Tuning an antibody Fv against a bacterial transcobalamin-like domain

The target is a bacterial transcobalamin-like C-terminal domain-containing protein: MDLVTVQITGGPSTSVAWTQGMNVQQAMELAYVAINNSQQFTYALQYYGSYGYLVMMINETYDSFFSSSAPYWYWELLVNGQPSSLGIDSEILNPGDEVTFQFSQYSANLHSKSSLQVKFDNQLKRD

The starting antibody Fv, with each chain numbered sequentially, is: VH: EVQLQQSGAELVRAGSSVKMSCKASGYIYTSAKFNWVKQRPGQGLEWIGYIVLKKGETKYNEKFKGKTTLTVDKSSSTAYMQLRSLTSEDSAVYFCARNPPGIPHPILAYWGQGTTLTVSS VL: DISMTQGTSSLSARLGDRVTISCRASQDIGPFLNWYQQKPDGTVSLLIYYTDLLDSGVPSRFSGSGSGTDYSLTISTLEQEDIATYFCQQGFDLPVTFGGGTKLEIK

The two are predicted to dock like this:
């Protein structure tokens, strides 16, 4: 049985069945059902029209995208440790993928982390 | 640092097609979107569309949907734009640009140097 | 489509002046407004994203503000290297659209 992993940094991790064409949103829904414990995992989504859904809240921690001032915090989507630029309904998963949400400070200078990301990117290019 | 290297200037005849490239180096992630932007001489900026590196998913500005085809080569991190049935209105500089990772909303954080296309009658 | 209007296509100012460039959206676009600088050699770069966040390496004399439909880019003390064309861009919905640009010149 092919699996994908859904994990929250500092929180729960579970594996769910993968199916062809599965996206991150579907994997989150299966993880919610599999964990079956609102004290461990709850989430809420924000719809952004053409860009689809982003995670607004996990376990009562809300993003701050619409706050009046910086810094802005959000639920960052990572697939196999690599940040995603897709809505959760557009990020398509392969068997064995690891989906991670972590609460991160938003910055367009994400590759100002380039020393760590260059090492990570070299590993991923072999896939 | 992300760098976007675009192919060289093109001089082509009206009615023909052209294909230009945008190669990314530095930090590369599979959900990266390669955006394409047109600028006619002395004019503003016009978004053409994007293609996602991972699966080749595209979004087009409807204005360009019959004119353009976007493709991507994941192994070389290179995006391509083909323009067909060229007319003088297609003479422009074409930029590629990429969003930063993290959210899907377009922030064109990294720009190529542009490719100048001249269409002769 | 969301249209973006920059009311001034050309603006002249003196070195050291405070300069404000306006941008208006045809609908509420929330915080999803970006600013780009195009130098005379044609080079385009991100300046401000998410209405008021400066891109890395952008001098602190640049600032952005606004909400709803009305947005501004401000240069507190104009410098020679600020000669460029400035474009706003909404990222709220597809298609991505830009303002017509404001060419800034120093007299």
């Amino acid at each position: 049985m092919d699996l994908v992993t859904v994990q929250i940094t500092g929180g729960p991790s579970t594996s769910v069945a993968w199916t062809q064409g599965m996206n991150v949103q579907q994997a989150m829904e299966l993880a919610y059902v599999a964990i079956n414990n609102s004290q461990q995992f709850t989430y809420a989504l924000q719809y952004y029209g053409s860009y689809g859904y982003l995670v607004m809240m996990i376990n009562e921690t809300y993003d701050s995208f619409f706050s009046s001032s910086a810094p802005y915090w959000y639920w960052e989507l990572l697939v196999n440790g690599q940040p995603s630029s897709l809505g959760i309904d557009s990020e398509i998963l392969n068997p064995g993928d690891e989906v991670t949400f972590q609460f991160s400070q938003y910055s367009a200078n994400l590759h100002s982390k380039s020393s760590l990301q260059v090492k990570f990117d070299n590993q991923l290019k072999r896939d | 640092e992300v760098q976007l290297q675009q192919s060289g200037a093109e001089l082509v005849r009206a009615g023909s097609s052209v294909k230009m490239s945008c190669k990314a180096s530095g930090y590369i992630y599979t959900s990266a979107k390669f955006n394409w932007v047109k600028q006619r001489p002395g004019q503003g900026l016009e978004w053409i569309g994007y293609i996602v590196l991972k699966k080749g998913e595209t979004k087009y500005n409807e204005k360009f949907k019959g004119k353009t085809t976007l493709t991507v080569d994941k192994s070389s991190s290179t995006a391509y734009m083909q323009l067909r049935s060229l007319t003088s209105e297609d003479s422009a500089v074409y930029f590629c640009a990429r969003n930063p990772p993290g959210i899907p909303h377009p922030i064109l954080a990294y720009w190529g140097q542009g490719t100048t296309l001249t269409v002769s009658s | 489509d969301i249209s973006m209007t920059q009311g001034t296509s050309s603006l002249s100012a003196r070195l050291g002046d405070r300069v404000t460039i306006s941008c208006r959206a045809s609908q509420d676009i929330g915080p999803f407004l970006n600013w780009y600088q195009q130098k005379p050699d044609g080079t385009v770069s991100l300046l401000i994203y998410y209405t008021d966040l400066l891109d890395s390496g952008v001098p602190s004399r640049f600032s952005g503000s606004g909400s709803g439909t009305d947005y501004s880019l401000t240069i507190s003390t104009l410098e020679q290297e600020d000669i460029a064309t400035y474009f706003c861009q909404q990222g709220f919905d597809l298609p991505v659209t830009f303002g017509g640009g404001t060419k800034l010149e120093i007299k």

Every structure and binding outcome here is computed rather than measured.

1. The first step is heavy-chain I103T in CDR-H3, where the isoleucine rests against target F65, Y74 and Y106. Predicted binding stays put relative to the reference, meaning the best design so far, which for now remains the starting Fv. Of those aromatic partners, threonine keeps only Y106, and light-chain G91 loses its backbone hydrogen bond to target Y51. The full bulk of isoleucine appears to be dispensable.

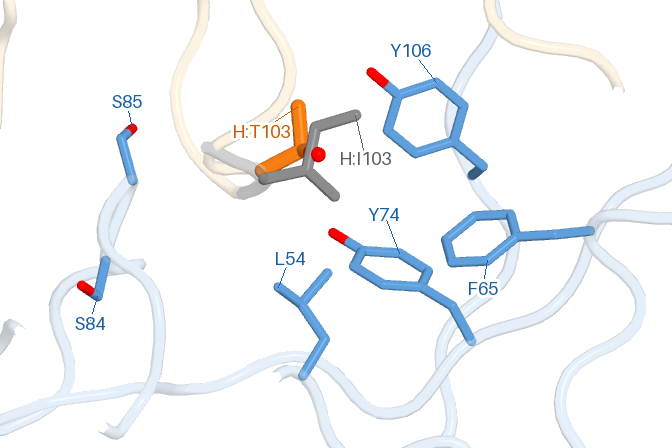
Heavy-chain I103T near target F65, Y74 and Y106, with the old side chain in gray, the new one in orange and target residues in blue. Only one of the repeated predictions is pictured each time, with dashes for its possible hydrogen bonds; only those that persist from model to model count as bonds in the text.

2. Light-chain L94Q changes a CDR-L3 leucine that lies against target S50 and Y51. Adding this mutation should make binding weaker, so the leucine stays. Glutamine touches the same residues and adds a backbone hydrogen bond to S50, but heavy-chain Y29 and T30 lose their hydrogen bonds to target S85 and Q82, respectively. A polar amide may suit the tyrosine ring less well than leucine does, or the cost may lie in those distant losses.

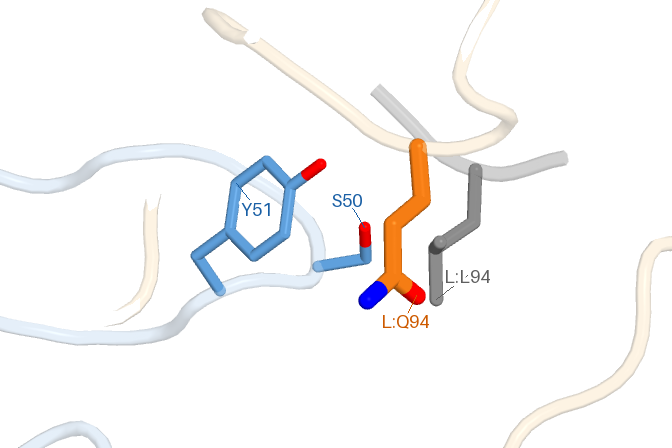
Light-chain L94Q beside target S50 and Y51.

3. Heavy-chain K54H replaces a CDR-H2 lysine that forms a salt bridge with target E91 and a hydrogen bond to the backbone of target I92. In predicted binding, the variant is on par with the reference, and it is not carried forward. Histidine finds no lasting contact, but neighboring heavy-chain K55 takes over both interactions. That substitute probably hides the loss, so a positive charge may still matter here.

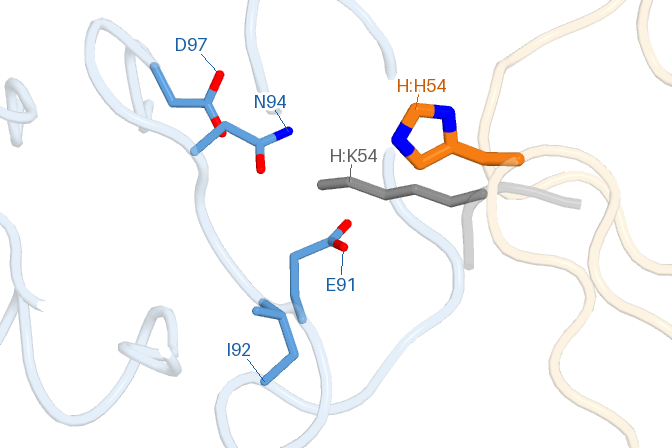
Heavy-chain K54H with target E91 and I92.

4. Heavy-chain G102Y puts a ring on a CDR-H3 glycine that only grazes target Y74, P83, S84 and S85. Modelled binding goes down, and the reference keeps its glycine. Tyrosine reaches target Y74, E76, Y106 and S107 and hydrogen-bonds to the S107 backbone, while heavy-chain Y29, T30 and S31 each give up an interaction. The added bulk seems to buy local contacts at the expense of the fit nearby.

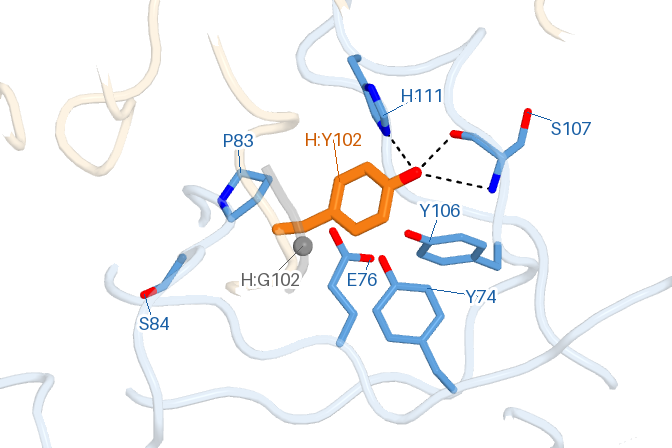
Heavy-chain G102Y among target Y74, E76, Y106 and S107.

5. Heavy-chain G102F tries phenylalanine at the same glycine, which lies close to target Y74 and the loop from P83 to S85. This mutation should make binding much weaker, and it is dropped. The prediction yields no reliable placement of the binder, so there are no new contacts to interpret. Together with the tyrosine result, it suggests that the position needs glycine's small size or its backbone freedom.

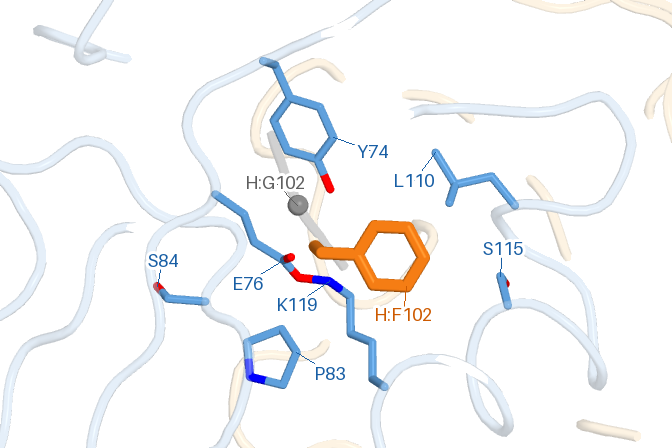
Heavy-chain G102F with target Y74, E76, P83 and S84.

6. Heavy-chain I28T alters a CDR-H1 residue whose backbone hydrogen-bonds to target Q82. As a binder, the variant is expected to be level with the reference, which stays unchanged. Threonine only brushes Q82, and the hydrogen bond is gone. Neither that bond nor the isoleucine side chain appears to contribute much.

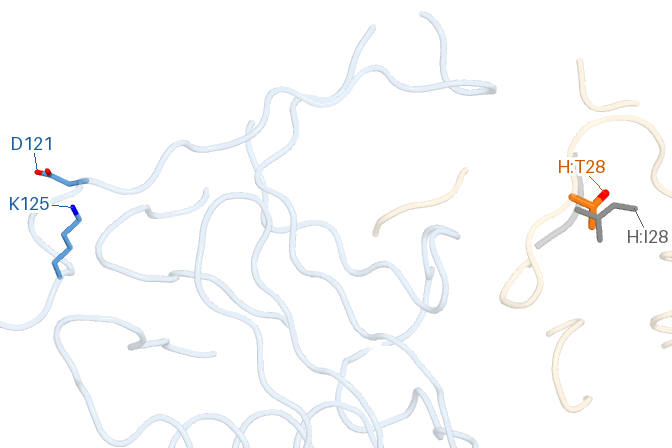
Heavy-chain I28T with target D121 and K125.

7. Heavy-chain H105F swaps a CDR-H3 histidine that sits against target Y48 and Y51. Predicted binding goes up, and this design becomes the reference. Phenylalanine keeps both tyrosines and also reaches target L54 and F65, while light-chain D93 gains a backbone hydrogen bond to Y51. This aromatic, oily patch probably prefers a nonpolar ring to histidine, whose nitrogens are costly to bury without partners.

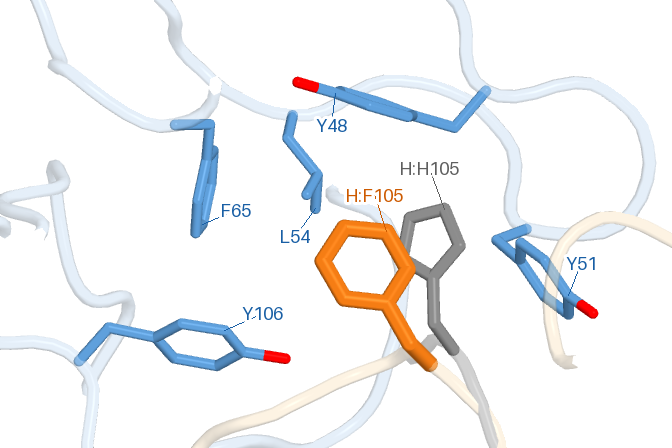
Heavy-chain H105F among target Y48, Y51, L54 and F65.

8. Heavy-chain F105G removes the ring that now contacts target Y48, Y51, L54 and F65. The mutation is predicted to make binding much weaker, so phenylalanine stays. Glycine holds no steady contact with the target, and heavy-chain P101 slips away from target P83 and L110. The likely cause is an unfilled hydrophobic patch, perhaps made worse by a floppier loop.

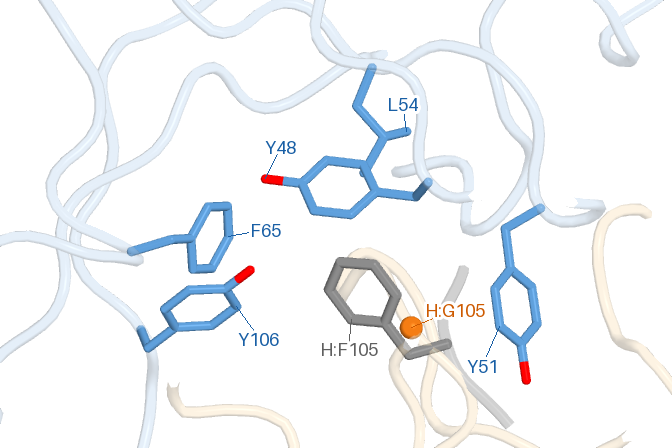
Heavy-chain F105G with target Y48, Y51, L54 and F65.

9. Heavy-chain F105Y adds a hydroxyl to that same ring amid target Y48, Y51, L54 and F65. In computed binding, the variant is far inferior to the reference and is set aside. Tyrosine retains Y48 and L54 but loses Y51 and F65, and light-chain F32 and Y50 lose interactions with target F66 and F65, respectively. The patch seems to have little room for a polar tip. Of the residues tried here, only phenylalanine is both large and wholly nonpolar.

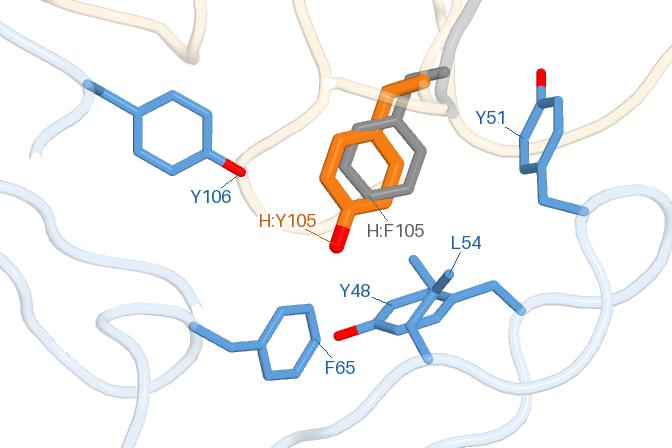
Heavy-chain F105Y beside target Y48, Y51, L54 and F65.

10. Heavy-chain I103T returns, this time in a reference carrying heavy-chain F105, where the isoleucine leans only on target Y106. Modelled binding goes up, and the mutation joins the reference. Threonine contacts target Y74 and Y106, hydrogen-bonds to Y106, and pairs its backbone with that of target S84, although heavy-chain F105 loses touch with target Y51. A smaller side chain with a hydroxyl may let the loop settle closer. The same mutation was neutral in step 1, so its predicted value appears to depend on the residue at heavy-chain position 105.

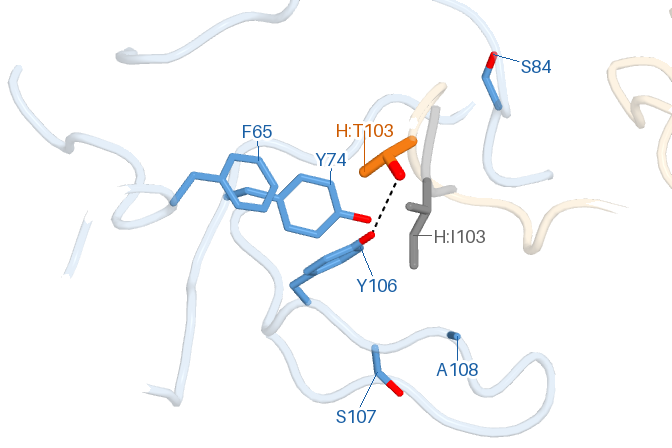
Heavy-chain I103T near target Y74, S84 and Y106.

11. Light-chain P31V replaces a CDR-L1 proline that rests on target F66. Adding it should make binding much weaker, and the proline is kept. Valine contacts target Y72 instead, and the heavy chain rearranges, gaining some contacts while its Y27 and P101 leave target L110. Proline's rigid ring may hold CDR-L1 in a useful shape, though the contacts alone do not explain so large a drop.

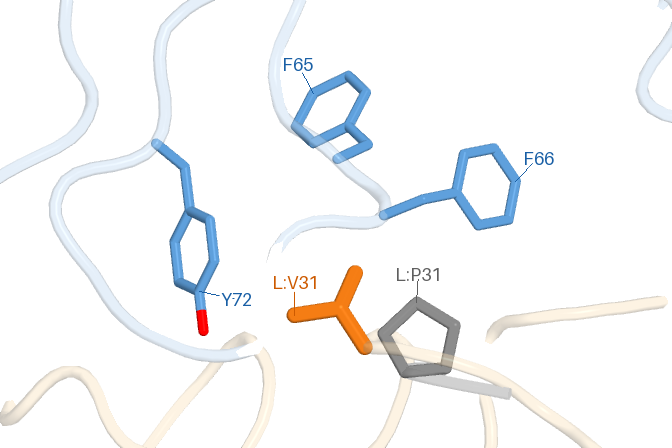
Light-chain P31V with target F65, F66 and Y72.

12. Heavy-chain K33Q changes a CDR-H1 lysine that, in the current reference, only skims target S85 and L86. For binding the target, the variant is predicted to match the reference, so the lysine remains. Glutamine hydrogen-bonds to the S85 backbone, but heavy-chain G102 and T103 lose backbone hydrogen bonds to target Y74 and S84, respectively. The gain and the losses plausibly cancel.

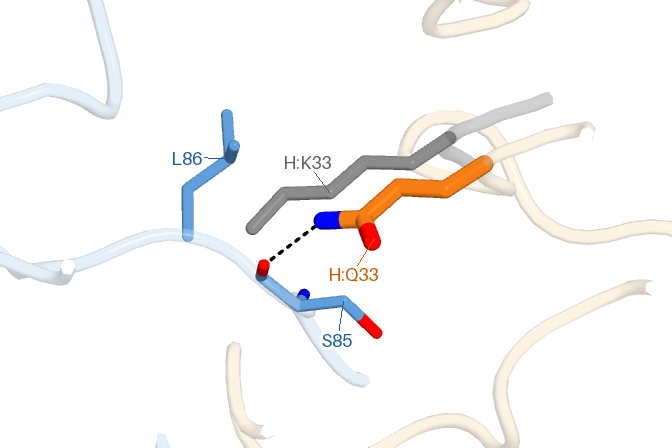
Heavy-chain K33Q beside target S85 and L86.

13. Heavy-chain Y110L replaces a tyrosine at the end of CDR-H3 that makes only glancing contact with target A108 and L110. Predicted binding goes down sharply, and the mutation is discarded. Leucine has no persistent target contact. Heavy-chain Y27 loses target L110, and heavy-chain F105 trades target Y106 for Y51. These modest shifts hardly account for the result, and the tyrosine may instead be supporting the base of the loop.

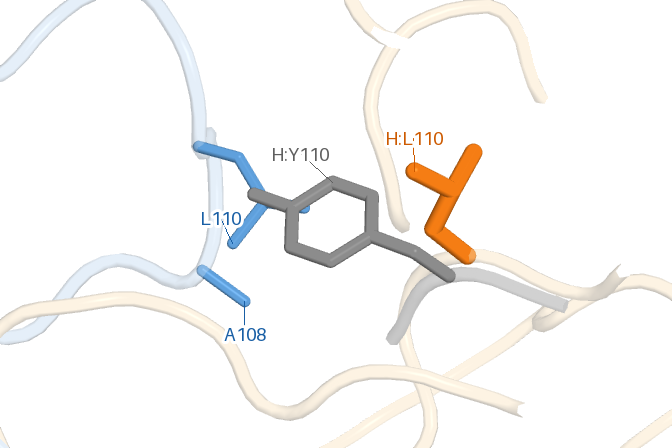
Heavy-chain Y110L near target A108 and L110.

14. Heavy-chain P106I changes a CDR-H3 proline that lies against target Y51. This mutation should make binding tighter, and it enters the reference. Isoleucine keeps the Y51 contact, and heavy-chain F105 regains Y51 while leaving target Y106. Heavy-chain T30 and P101 gain hydrogen bonds to target Q82 and Y106, respectively, as heavy-chain T103 loses the ones it formed in step 10. A larger hydrophobic side chain on a less constrained backbone may help the loop fit around Y51.

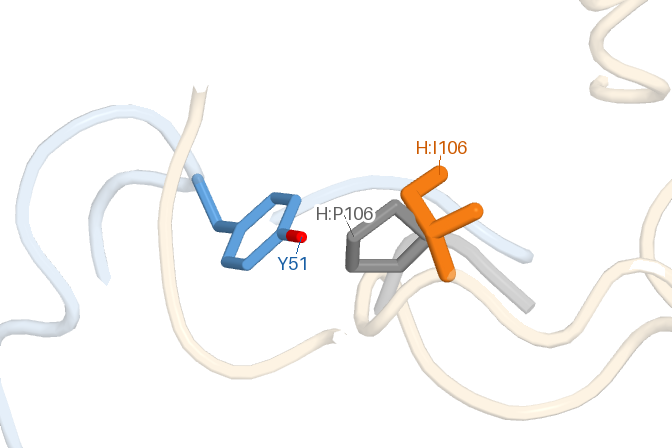
Heavy-chain P106I beside target Y51.

The best design overall carries heavy-chain I103T, H105F and P106I. It is predicted to bind far better than the starting Fv, and its interface is modelled with confidence. Its sequence is: VH: EVQLQQSGAELVRAGSSVKMSCKASGYIYTSAKFNWVKQRPGQGLEWIGYIVLKKGETKYNEKFKGKTTLTVDKSSSTAYMQLRSLTSEDSAVYFCARNPPGTPFIILAYWGQGTTLTVSS VL: DISMTQGTSSLSARLGDRVTISCRASQDIGPFLNWYQQKPDGTVSLLIYYTDLLDSGVPSRFSGSGSGTDYSLTISTLEQEDIATYFCQQGFDLPVTFGGGTKLEIK

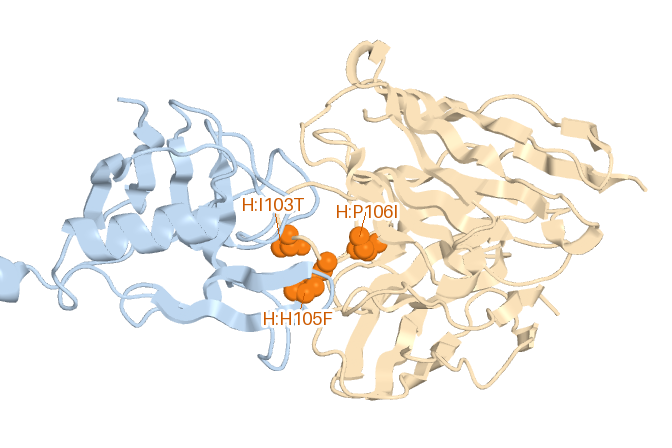
The whole final complex, with the target in pale blue, the binder in pale orange and the side chains that differ from the start as orange spheres.

So what does this target want? The predictions favor an interface centered on CDR-H3, with nonpolar side chains covering target Y48, Y51, L54 and F65. Heavy-chain position 105 does best with phenylalanine, flanked by P104 and an isoleucine at 106. With that phenylalanine present, a small threonine is favored at heavy-chain 103, against target Y74 and Y106, and glycine is preferred to an aromatic ring at heavy-chain 102.

Around this core, the favored model has CDR-H1 hydrogen-bonding to target Q82 and S85, and a CDR-H2 lysine paired with target E91. The predictions also favor keeping light-chain P31 near the target's F65 and F66 loop, light-chain L94 against target S50 and Y51, and heavy-chain Y110 despite how little of the target it touches. They argue against a polar ring or a missing side chain at heavy-chain 105, aromatic bulk at heavy-chain 102, leucine at heavy-chain 110, valine at light-chain 31 and glutamine at light-chain 94.